# Substitutions in a nanobody against a DUF3562 domain-containing protein

Target, a DUF3562 domain-containing protein: MADRAREDEAIHGVVERLTDDLSATRSPAEVEAAVAKAHASFTGRPVREFVPVLVERKARALLSDSRAGQ

Starting nanobody, numbered sequentially along the chain: QVQLVESGGGLAQAGGSLRLSCAASGRTSSIISTAWFRQPPGKEREFVAAGYRSLPVSYYADSVKGRFTISRDNAKNTVYLQMNSLKPEDTAVYYCAAAPRISRRSEEEYEYWGQGTQVTVSS

Structure prediction before any mutation:
């Protein structure tokens, strides 16, 4: 319960950080959608401590792959 | 250049329910955060609930947790506030607010505001 709220806040931080980092090439809406998709892929993980770090890495990769296809 | 219009307010009995709607128009694809605030008579405007375009997380004020639910229909560019188990203390003007970034509980984080809709709960 408190851990889930802390995880959610960390995920919001990932959106904020990636939006800033990728502002030249990605809209804030694209970043949020990629983070949401990455976060959903870890729903089944029993150990949650590093999920935000893994989400940031995966979302960054998703956003790079989308750019490559343009 | 986003416009927000609230609807669904009115008079309810204690224990009853209302659903508020916030319809957005204009450049709605830029909106990431949407929140409900309320201003009770003679009091400062206060946070009620917040939700997001893509993230499934919602925030609620402690006073409404378990009674109110924020939801979204992106196809209609509309955000809802389902208000159950209403109390006289929920009487207020309810405002919809939106922002193009992750925004939380503070009014200053939101750029676009509706005109408000009155909710009155009688005992």
């Amino acid at each position: 319960m408190a851990d889930r709220a802390r995880e959610d806040e960390a995920i919001h931080g990932v959106v904020e950080r990636l939006t800033d980092d990728l502002s030249a090439t990605r809209s804030p809406a694209e970043v949020e959608a990629a983070v949401a998709k990455a976060h959903a892929s870890f729903t089944g993980r029993p150990v949650r401590e590093f999920v935000p770090v893994l989400v940031e890495r995966k979302a960054r990769a998703l956003l790079s792959d989308s750019r490559a296809g343009q | 250049q986003v416009q927000l219009v609230e609807s669904g307010g009115g008079l309810a009995q204690a224990g009853g329910s209302l659903r508020l709607s916030c319809a957005a128009s204009g450049r709605t694809s830029s909106i990431i955060s949407t929140a409900w605030f309320r201003q009770p008579p003679g009091k400062e405007r206060e946070f009620v609930a917040a939700g997001y375009r893509s993230l499934p997380v919602s925030y609620y004020a402690d006073s409404v947790k378990g009674r109110f639910t924020i939801s979204r229909d992106n196809a209609k560019n509309t955000v809802y506030l389902q208000m159950n188990s209403l109390k006289p203390e929920d009487t207020a003007v309810y405002y919809c607010a939106a922002a193009p970034r992750i925004s939380r509980r503070s009014e200053e984080e939101y750029e676009y505001w509706g005109q408000g809709t009155q909710v009155t709960v009688s005992s």

All structures and binding outcomes here are computational predictions, and none comes from an assay.

## p.Ile32Leu, p.Tyr52Leu, p.Leu55Val and p.Arg104Glu

These substitutions probably leave the binder holding the target far less tightly, and no reliable pose emerges. In the parent sequence, Ile32 in CDR1 rests on target Pro28, Ala29 and Glu32. In CDR2, Tyr52 meets target His12, and Leu55 meets target Glu32 and Ala36. Arg104 in CDR3 forms salt bridges with target Glu9 and Glu16, so a glutamate there plausibly turns attraction into repulsion, although any of the substitutions could contribute.

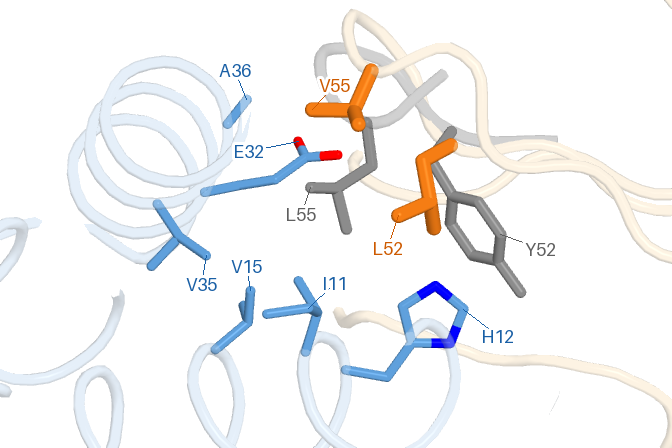
Binder p.Leu55Val and p.Tyr52Leu are laid onto the parent pose near target Ile11, His12, Glu32 and Ala36, with old side chains gray, new ones orange and target residues blue. The close-ups each come from a single predicted structure, whose polar contacts are dashed; the text follows the consensus of the predictions, so the two can differ.

## p.Tyr52Asp and p.Leu55Tyr

This pair is a large predicted loss for binding, again without a dependable pose. Aspartate replaces the binder's ring against target His12 with a negative charge facing an acidic surface. Tyrosine may also be too bulky for the place Leu55 occupies on the target helix.

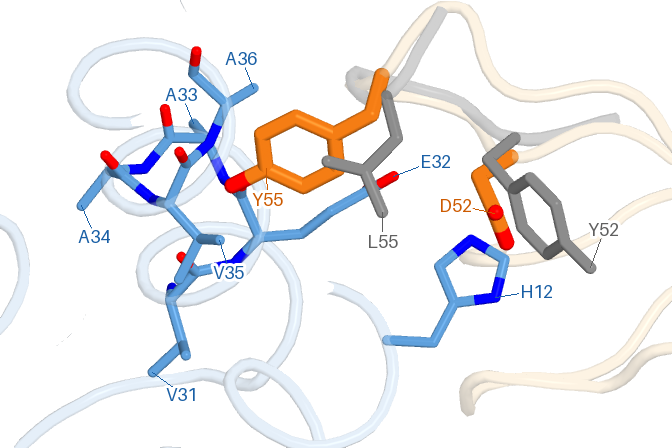
Binder p.Leu55Tyr and p.Tyr52Asp are superimposed on the parent pose near target His12, Glu32 and Ala36.

## p.Tyr52Arg and p.Tyr59Phe

Our model suggests that these CDR2 substitutions severely hinder recognition of the target, and it cannot place the binder with confidence. The parent's Tyr59 lies against target His12 and hydrogen-bonds to both it and Glu9. Phenylalanine lacks the hydroxyl for such bonds, while arginine removes the neighbouring ring at binder position 52. Either could be responsible.

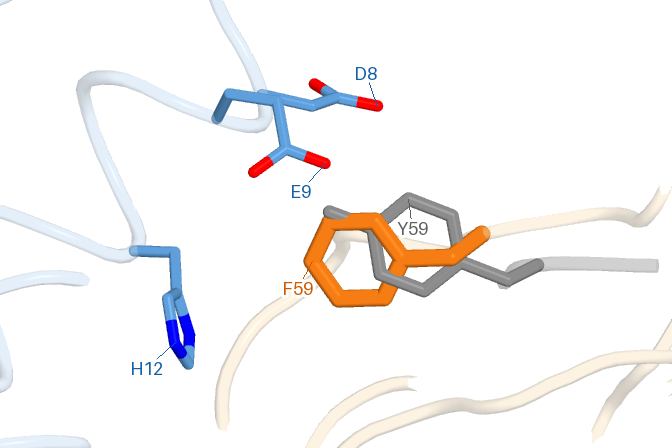
Binder p.Tyr59Phe is shown with target Asp8, Glu9 and His12.

## p.Ile32Val and p.Val57Ile

This exchange appears strongly beneficial to predicted binding, and the mutant becomes the parent sequence. Binder Val32 covers the same patch as isoleucine, with one carbon fewer. In CDR2, Ile57 keeps valine's contact with target Asp8 and reaches Ile11, which binder Leu55 now touches too, suggesting a small hydrophobic cluster.

Binder Ser54 adds a hydrogen bond to target Glu32, and Arg101 a salt bridge to target Asp20. Against target His12, Tyr52 loosens and Tyr59 loses its hydrogen bond. The two substitutions share the credit.

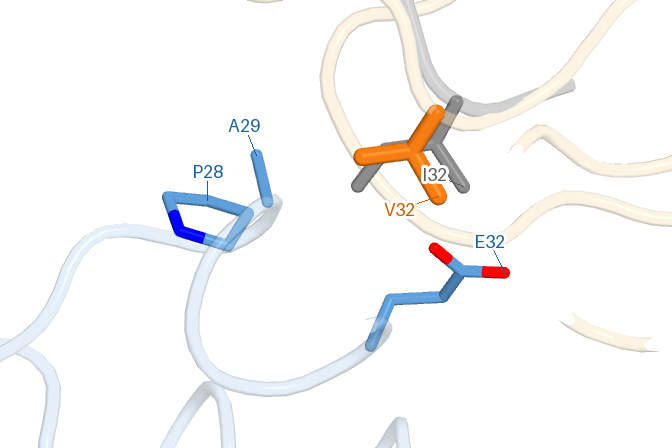
Binder p.Ile32Val is shown with target Pro28, Ala29 and Glu32.

## p.Tyr52Asp, p.Arg53Leu, p.Ser54Asp and p.Tyr59Met

For this mutant, the predicted affinity declines steeply and the pose is unresolved. Binder Tyr52 and Arg53 only graze the target, but Ser54 hydrogen-bonds to target Glu32 and Tyr59 to target Glu9. Adding aspartates and removing an arginine makes CDR2 much more negative beside Glu32, a likely source of repulsion.

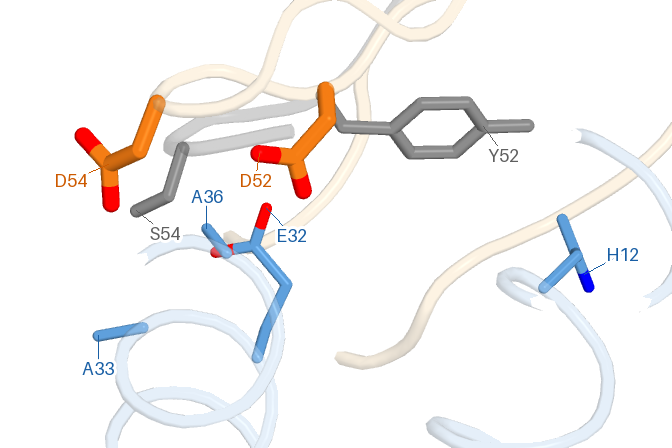
Binder p.Ser54Asp and p.Tyr52Asp are overlaid on the parent pose beside target His12, Glu32 and Ala33.

## p.Ser30Asp, p.Arg53Ser, p.Arg101Gly and p.Ile102Pro

For binding to the target, this set is predicted to be highly detrimental, with no settled pose. Binder Ser30 and Arg53 have little contact to lose. In CDR3, however, glycine cannot reproduce Arg101's salt bridge to target Asp20, and proline may distort the loop where Ile102 lies across target His12, Val15 and Glu16.

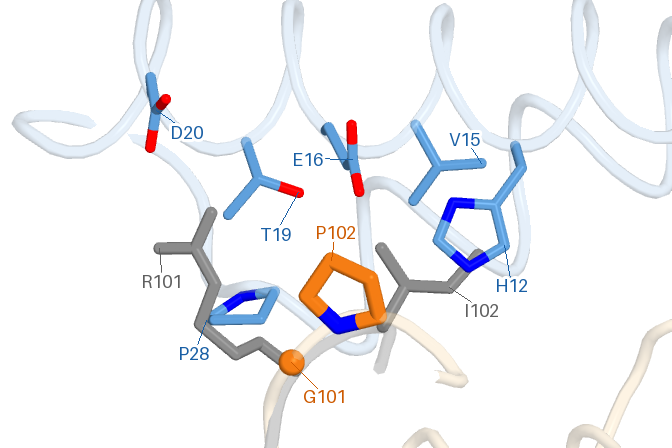
Binder p.Ile102Pro and p.Arg101Gly are placed on the parent pose near target His12, Val15, Glu16 and Asp20.

## p.Ile57Val and p.Ile102Val

Shortening both isoleucines probably leaves the binder gripping the target much less tightly. Binder Val57 touches target Asp8 and His12 but misses Ile11, as does Leu55, while Val102 keeps target His12 and Val15 but loses Glu16. The hydrogen bond to His12 from binder Arg104 goes, and one from Tyr59 returns. The reversion at 57 supports the idea that covering Ile11 matters, without isolating it.

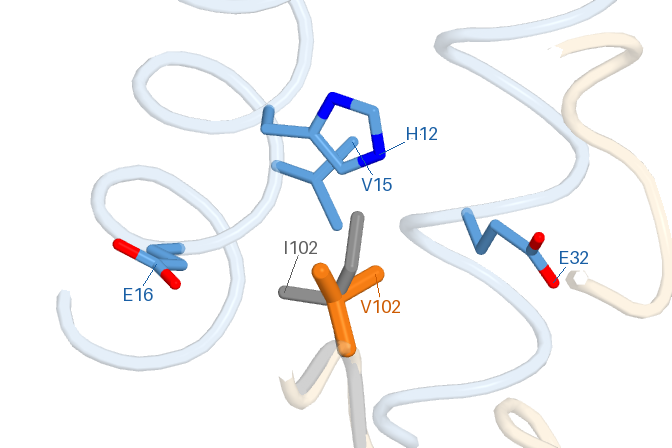
Binder p.Ile102Val is shown with target His12, Val15 and Glu16.

## p.Thr34Ser, p.Ser54Leu, p.Ile102Val and p.Ser103Ala

This combination is roughly binding-neutral in the prediction, and the parent sequence stays. Binder position 34 makes no steady contact either way. Leu54 trades serine's side-chain hydrogen bond with target Glu32 for contact with Ala33, keeping the backbone bond. Val102 retains isoleucine's partners this time.

Binder Ala103 loses the backbone bond to target His12, and Tyr59 stops packing there. New hydrogen bonds from binder Tyr52 to His12 and from the Arg53 backbone to target Glu32 may compensate.

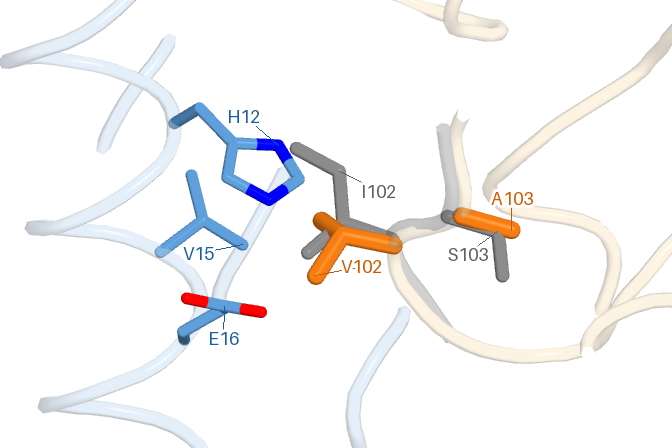
Binder p.Ile102Val and p.Ser103Ala are shown with target His12, Val15 and Glu16.

## p.Val32Leu and p.Ser103Ile

Our model suggests that this pair greatly hinders recognition, leaving no credible pose. Leucine branches farther from the backbone than valine or isoleucine and may fit poorly against target Pro28, Ala29 and Glu32. Isoleucine adds bulk where the binder's Ser103 backbone bonds to target His12.

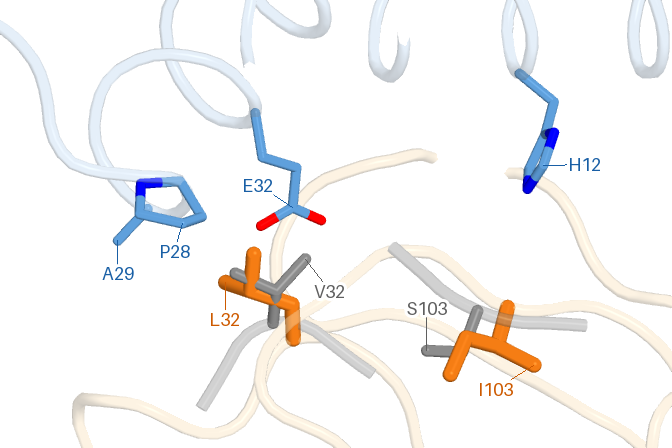
Binder p.Val32Leu and p.Ser103Ile are shown with target His12, Pro28, Ala29 and Glu32.

## p.Leu55Thr, p.Ile57Thr, p.Arg101Ser and p.Ser103Ile

These substitutions appear very detrimental to modelled binding. Binder Thr55 adds hydrogen bonds to target Glu32 but loses Ile11 and Val35, and Thr57 keeps only target Asp8. Ser101 gives up the bridge to target Asp20, Ile103 packs on target His12 without the backbone bond, and Arg104 loses its bridge to target Glu9. Binder Tyr52 gains contacts, yet these and the new polar bonds apparently cannot replace the lost hydrophobic cover and charge pairing.

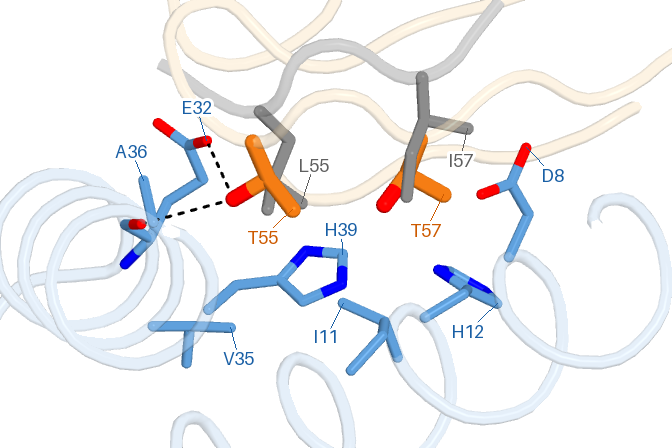
Binder p.Leu55Thr and p.Ile57Thr are shown with target Asp8, Ile11, Glu32, Val35 and Ala36.

## p.Val32Leu and p.Tyr59Gln

For this mutant, the computed affinity falls sharply and the binder finds no convincing pose. Leucine again may be the wrong shape for the patch at target Pro28. Glutamine can hydrogen-bond, but lacks the reach and flat face with which binder Tyr59 engages target Glu9 and His12.

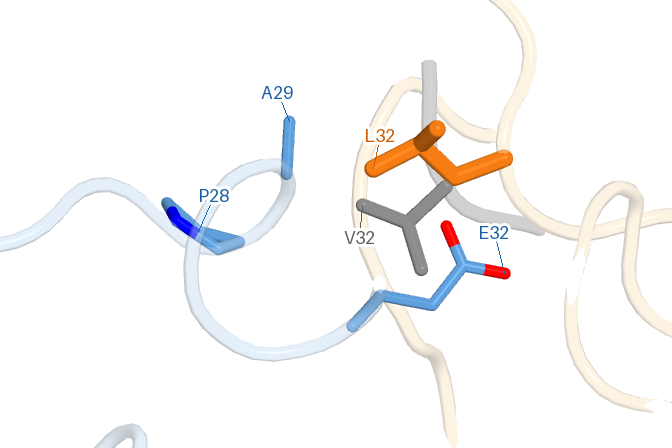
Binder p.Val32Leu is shown beside target Pro28, Ala29 and Glu32.

## p.Tyr52Phe and p.Pro100Ile

For binding to the target, this pair is predicted to be beneficial, and it is carried forward. Binder Phe52 packs against target His12, which tyrosine only brushed, so dropping the hydroxyl may let the ring settle closer. Position 100 in CDR3 skims target Pro28 with either residue, though an effect of removing proline on the loop cannot be excluded.

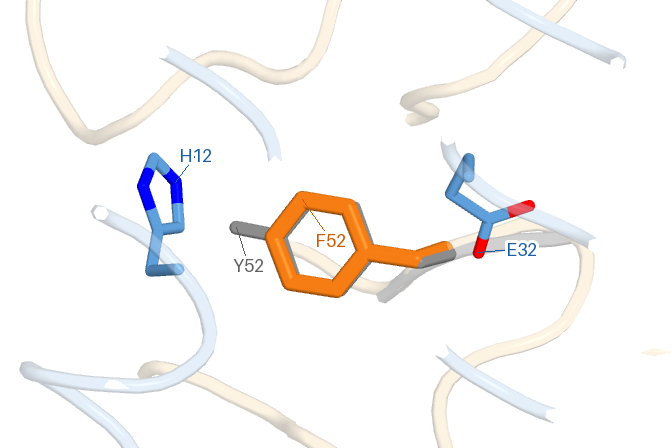
Binder p.Tyr52Phe is shown with target His12 and Glu32.

## p.Thr34Ser and p.Ile102Val

These substitutions probably leave the binder holding the target less tightly. Binder Ser34 stays out of steady contact, and Val102 keeps the same partners. The Ser103 backbone bond to target His12 disappears, but Tyr59 gains a bond to that residue and Leu55 reaches target Val35. The contacts do not clearly explain the decline.

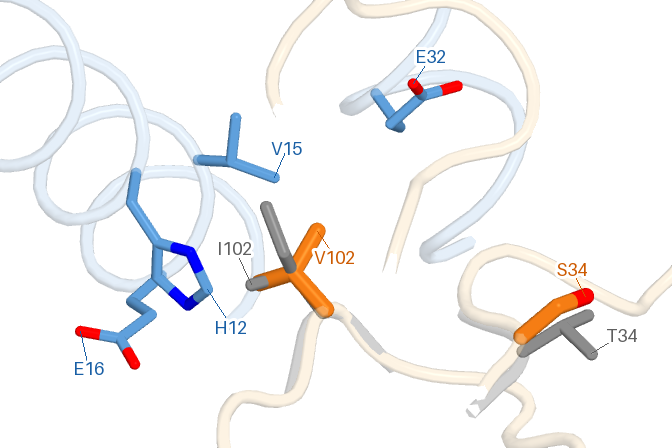
Binder p.Ile102Val and p.Thr34Ser are shown with target His12, Val15, Glu16 and Glu32.

## p.Ser54Leu and p.Ser106Arg

This pair is a predicted loss for binding. Binder Leu54 again swaps a side-chain hydrogen bond for packing on target Glu32 and Ala33, while position 106 in CDR3 has no lasting contact. CDR2 gains contacts, but in CDR3 Arg101 leaves target Asp20 and Pro28, and Ser103 loses its bond to target His12. That loosening may be the cost, though neither substitution can be singled out.

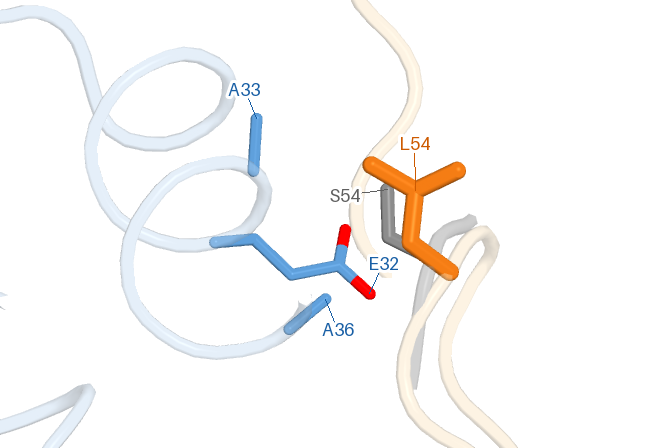
Binder p.Ser54Leu is shown with target Glu32, Ala33 and Ala36.

## p.Ser29Gln, p.Phe52Val, p.Leu55Tyr and p.Tyr59Phe

Our model suggests that this set badly hinders recognition, and the pose becomes uncertain. Binder Ser29 is peripheral, just brushing target Ala29. The other substitutions remove a ring and a hydroxyl beside target His12 and may crowd Leu55's site among target Ile11, Glu32 and Ala36.

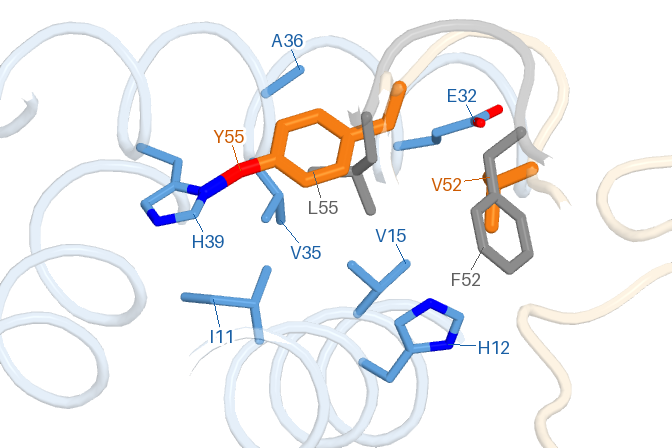
Binder p.Leu55Tyr and p.Phe52Val are shown with target Ile11, His12, Glu32 and Ala36.

## p.Ser33Gln, p.Arg53Ser, p.Ser54Leu and p.Ser103Ala

This combination appears beneficial to predicted binding and becomes the parent sequence. Binder Ser53 makes a backbone hydrogen bond to target Glu32, which arginine scarcely touched. Leu54 packs on target Glu32 and Ala33, Phe52 gains Glu32, and Leu55 extends to target Val35 and His39. Binder Gln33 only brushes target His12, while Ala103 preserves the backbone bond to it.

Binder Arg101 loses target Asp20 and Pro28, and Ile102 loses His12, so closer seating of CDR2 seems to outweigh some CDR3 contacts. Leu54 has now accompanied neutral, worse and better outcomes, so its value probably depends on context.

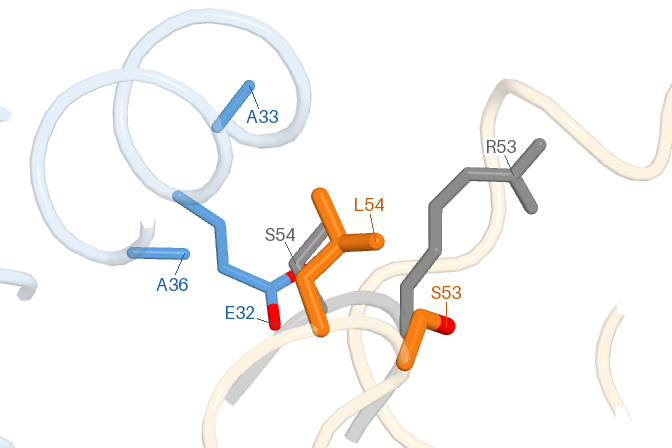
Binder p.Ser54Leu and p.Arg53Ser are shown with target Glu32, Ala33 and Ala36.

## p.Val32Pro, p.Ser53Arg, p.Leu54Ser and p.Ile57Leu

For this mutant, the predicted affinity drops steeply. Binder Pro32 and Leu57 keep their predecessors' partners. The reversions at 53 and 54 give up a backbone bond to target Glu32 and the contact with Ala33, although serine's side-chain bond returns. Binder Leu55 and Pro56 both leave target His39, suggesting that CDR2 sits less snugly, while Ile102 regains target His12.

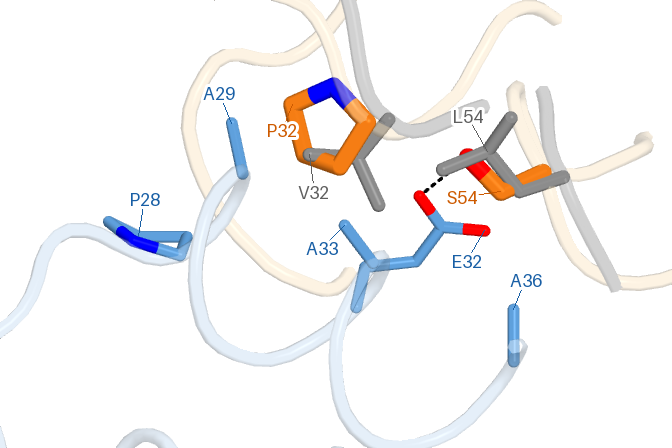
Binder p.Val32Pro and p.Leu54Ser are shown with target Pro28, Ala29, Glu32 and Ala33.

## p.Ser30Gly and p.Phe52Leu

For binding to the target, this pair is expected to be strongly detrimental. Binder Leu52 still meets target His12 but no longer spans to Glu32. Val32 also loses target Glu32, and Pro56 loses target His39. The missing ring is a plausible cause, although Gly30, which like serine merely grazes target Ala29, could make CDR1 more flexible.

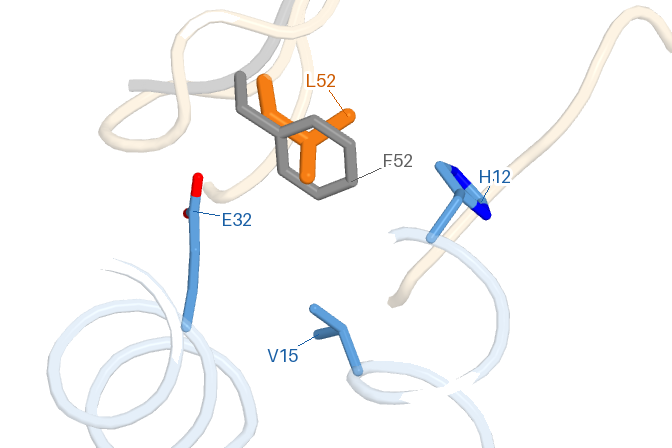
Binder p.Phe52Leu is shown with target His12, Val15 and Glu32.

## The resulting design and the target's preferences

The best design carries p.Ile32Val, p.Ser33Gln, p.Tyr52Phe, p.Arg53Ser, p.Ser54Leu, p.Val57Ile, p.Pro100Ile and p.Ser103Ala. It is predicted to bind far better than the start, with a confidently modelled interface.

Final nanobody: QVQLVESGGGLAQAGGSLRLSCAASGRTSSIVQTAWFRQPPGKEREFVAAGFSLLPISYYADSVKGRFTISRDNAKNTVYLQMNSLKPEDTAVYYCAAAIRIARRSEEEYEYWGQGTQVTVSS

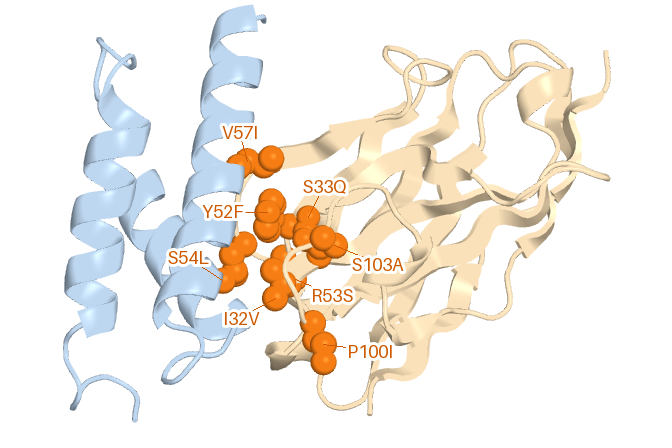
The whole final complex is shown with the target pale blue, the binder pale orange and side chains that differ from the start as orange spheres.

The predictions favor a binder that covers the nonpolar patches on the target's helices while hydrogen-bonding to its His12 and Glu32. CDR2 carries much of this interface. It does best with phenylalanine at 52 between those residues, leucine at 55 against target Ile11, Val35, Ala36 and His39, and isoleucine at 57 over target Asp8 and Ile11. Ser53 and Leu54, favored within their combination, join Leu55 in backbone bonds to Glu32, and Tyr59 offers His12 a ring and a hydrogen bond.

In CDR1, the models favor a compact valine at 32 against target Pro28, Ala29 and Glu32. In CDR3, they favor isoleucine at 102 along target Val15, Glu16 and Thr19, a small residue at 103 whose backbone bonds to His12, and arginine at 104 pairing with target Glu9 and Glu16.

They disfavor added negative charge facing this acidic surface, a nonaromatic residue at binder position 52, replacement of Leu55, Ile57 or Tyr59, leucine or proline at 32, and isoleucine at 103. Because every mutant combines substitutions, each single-position preference remains an inference.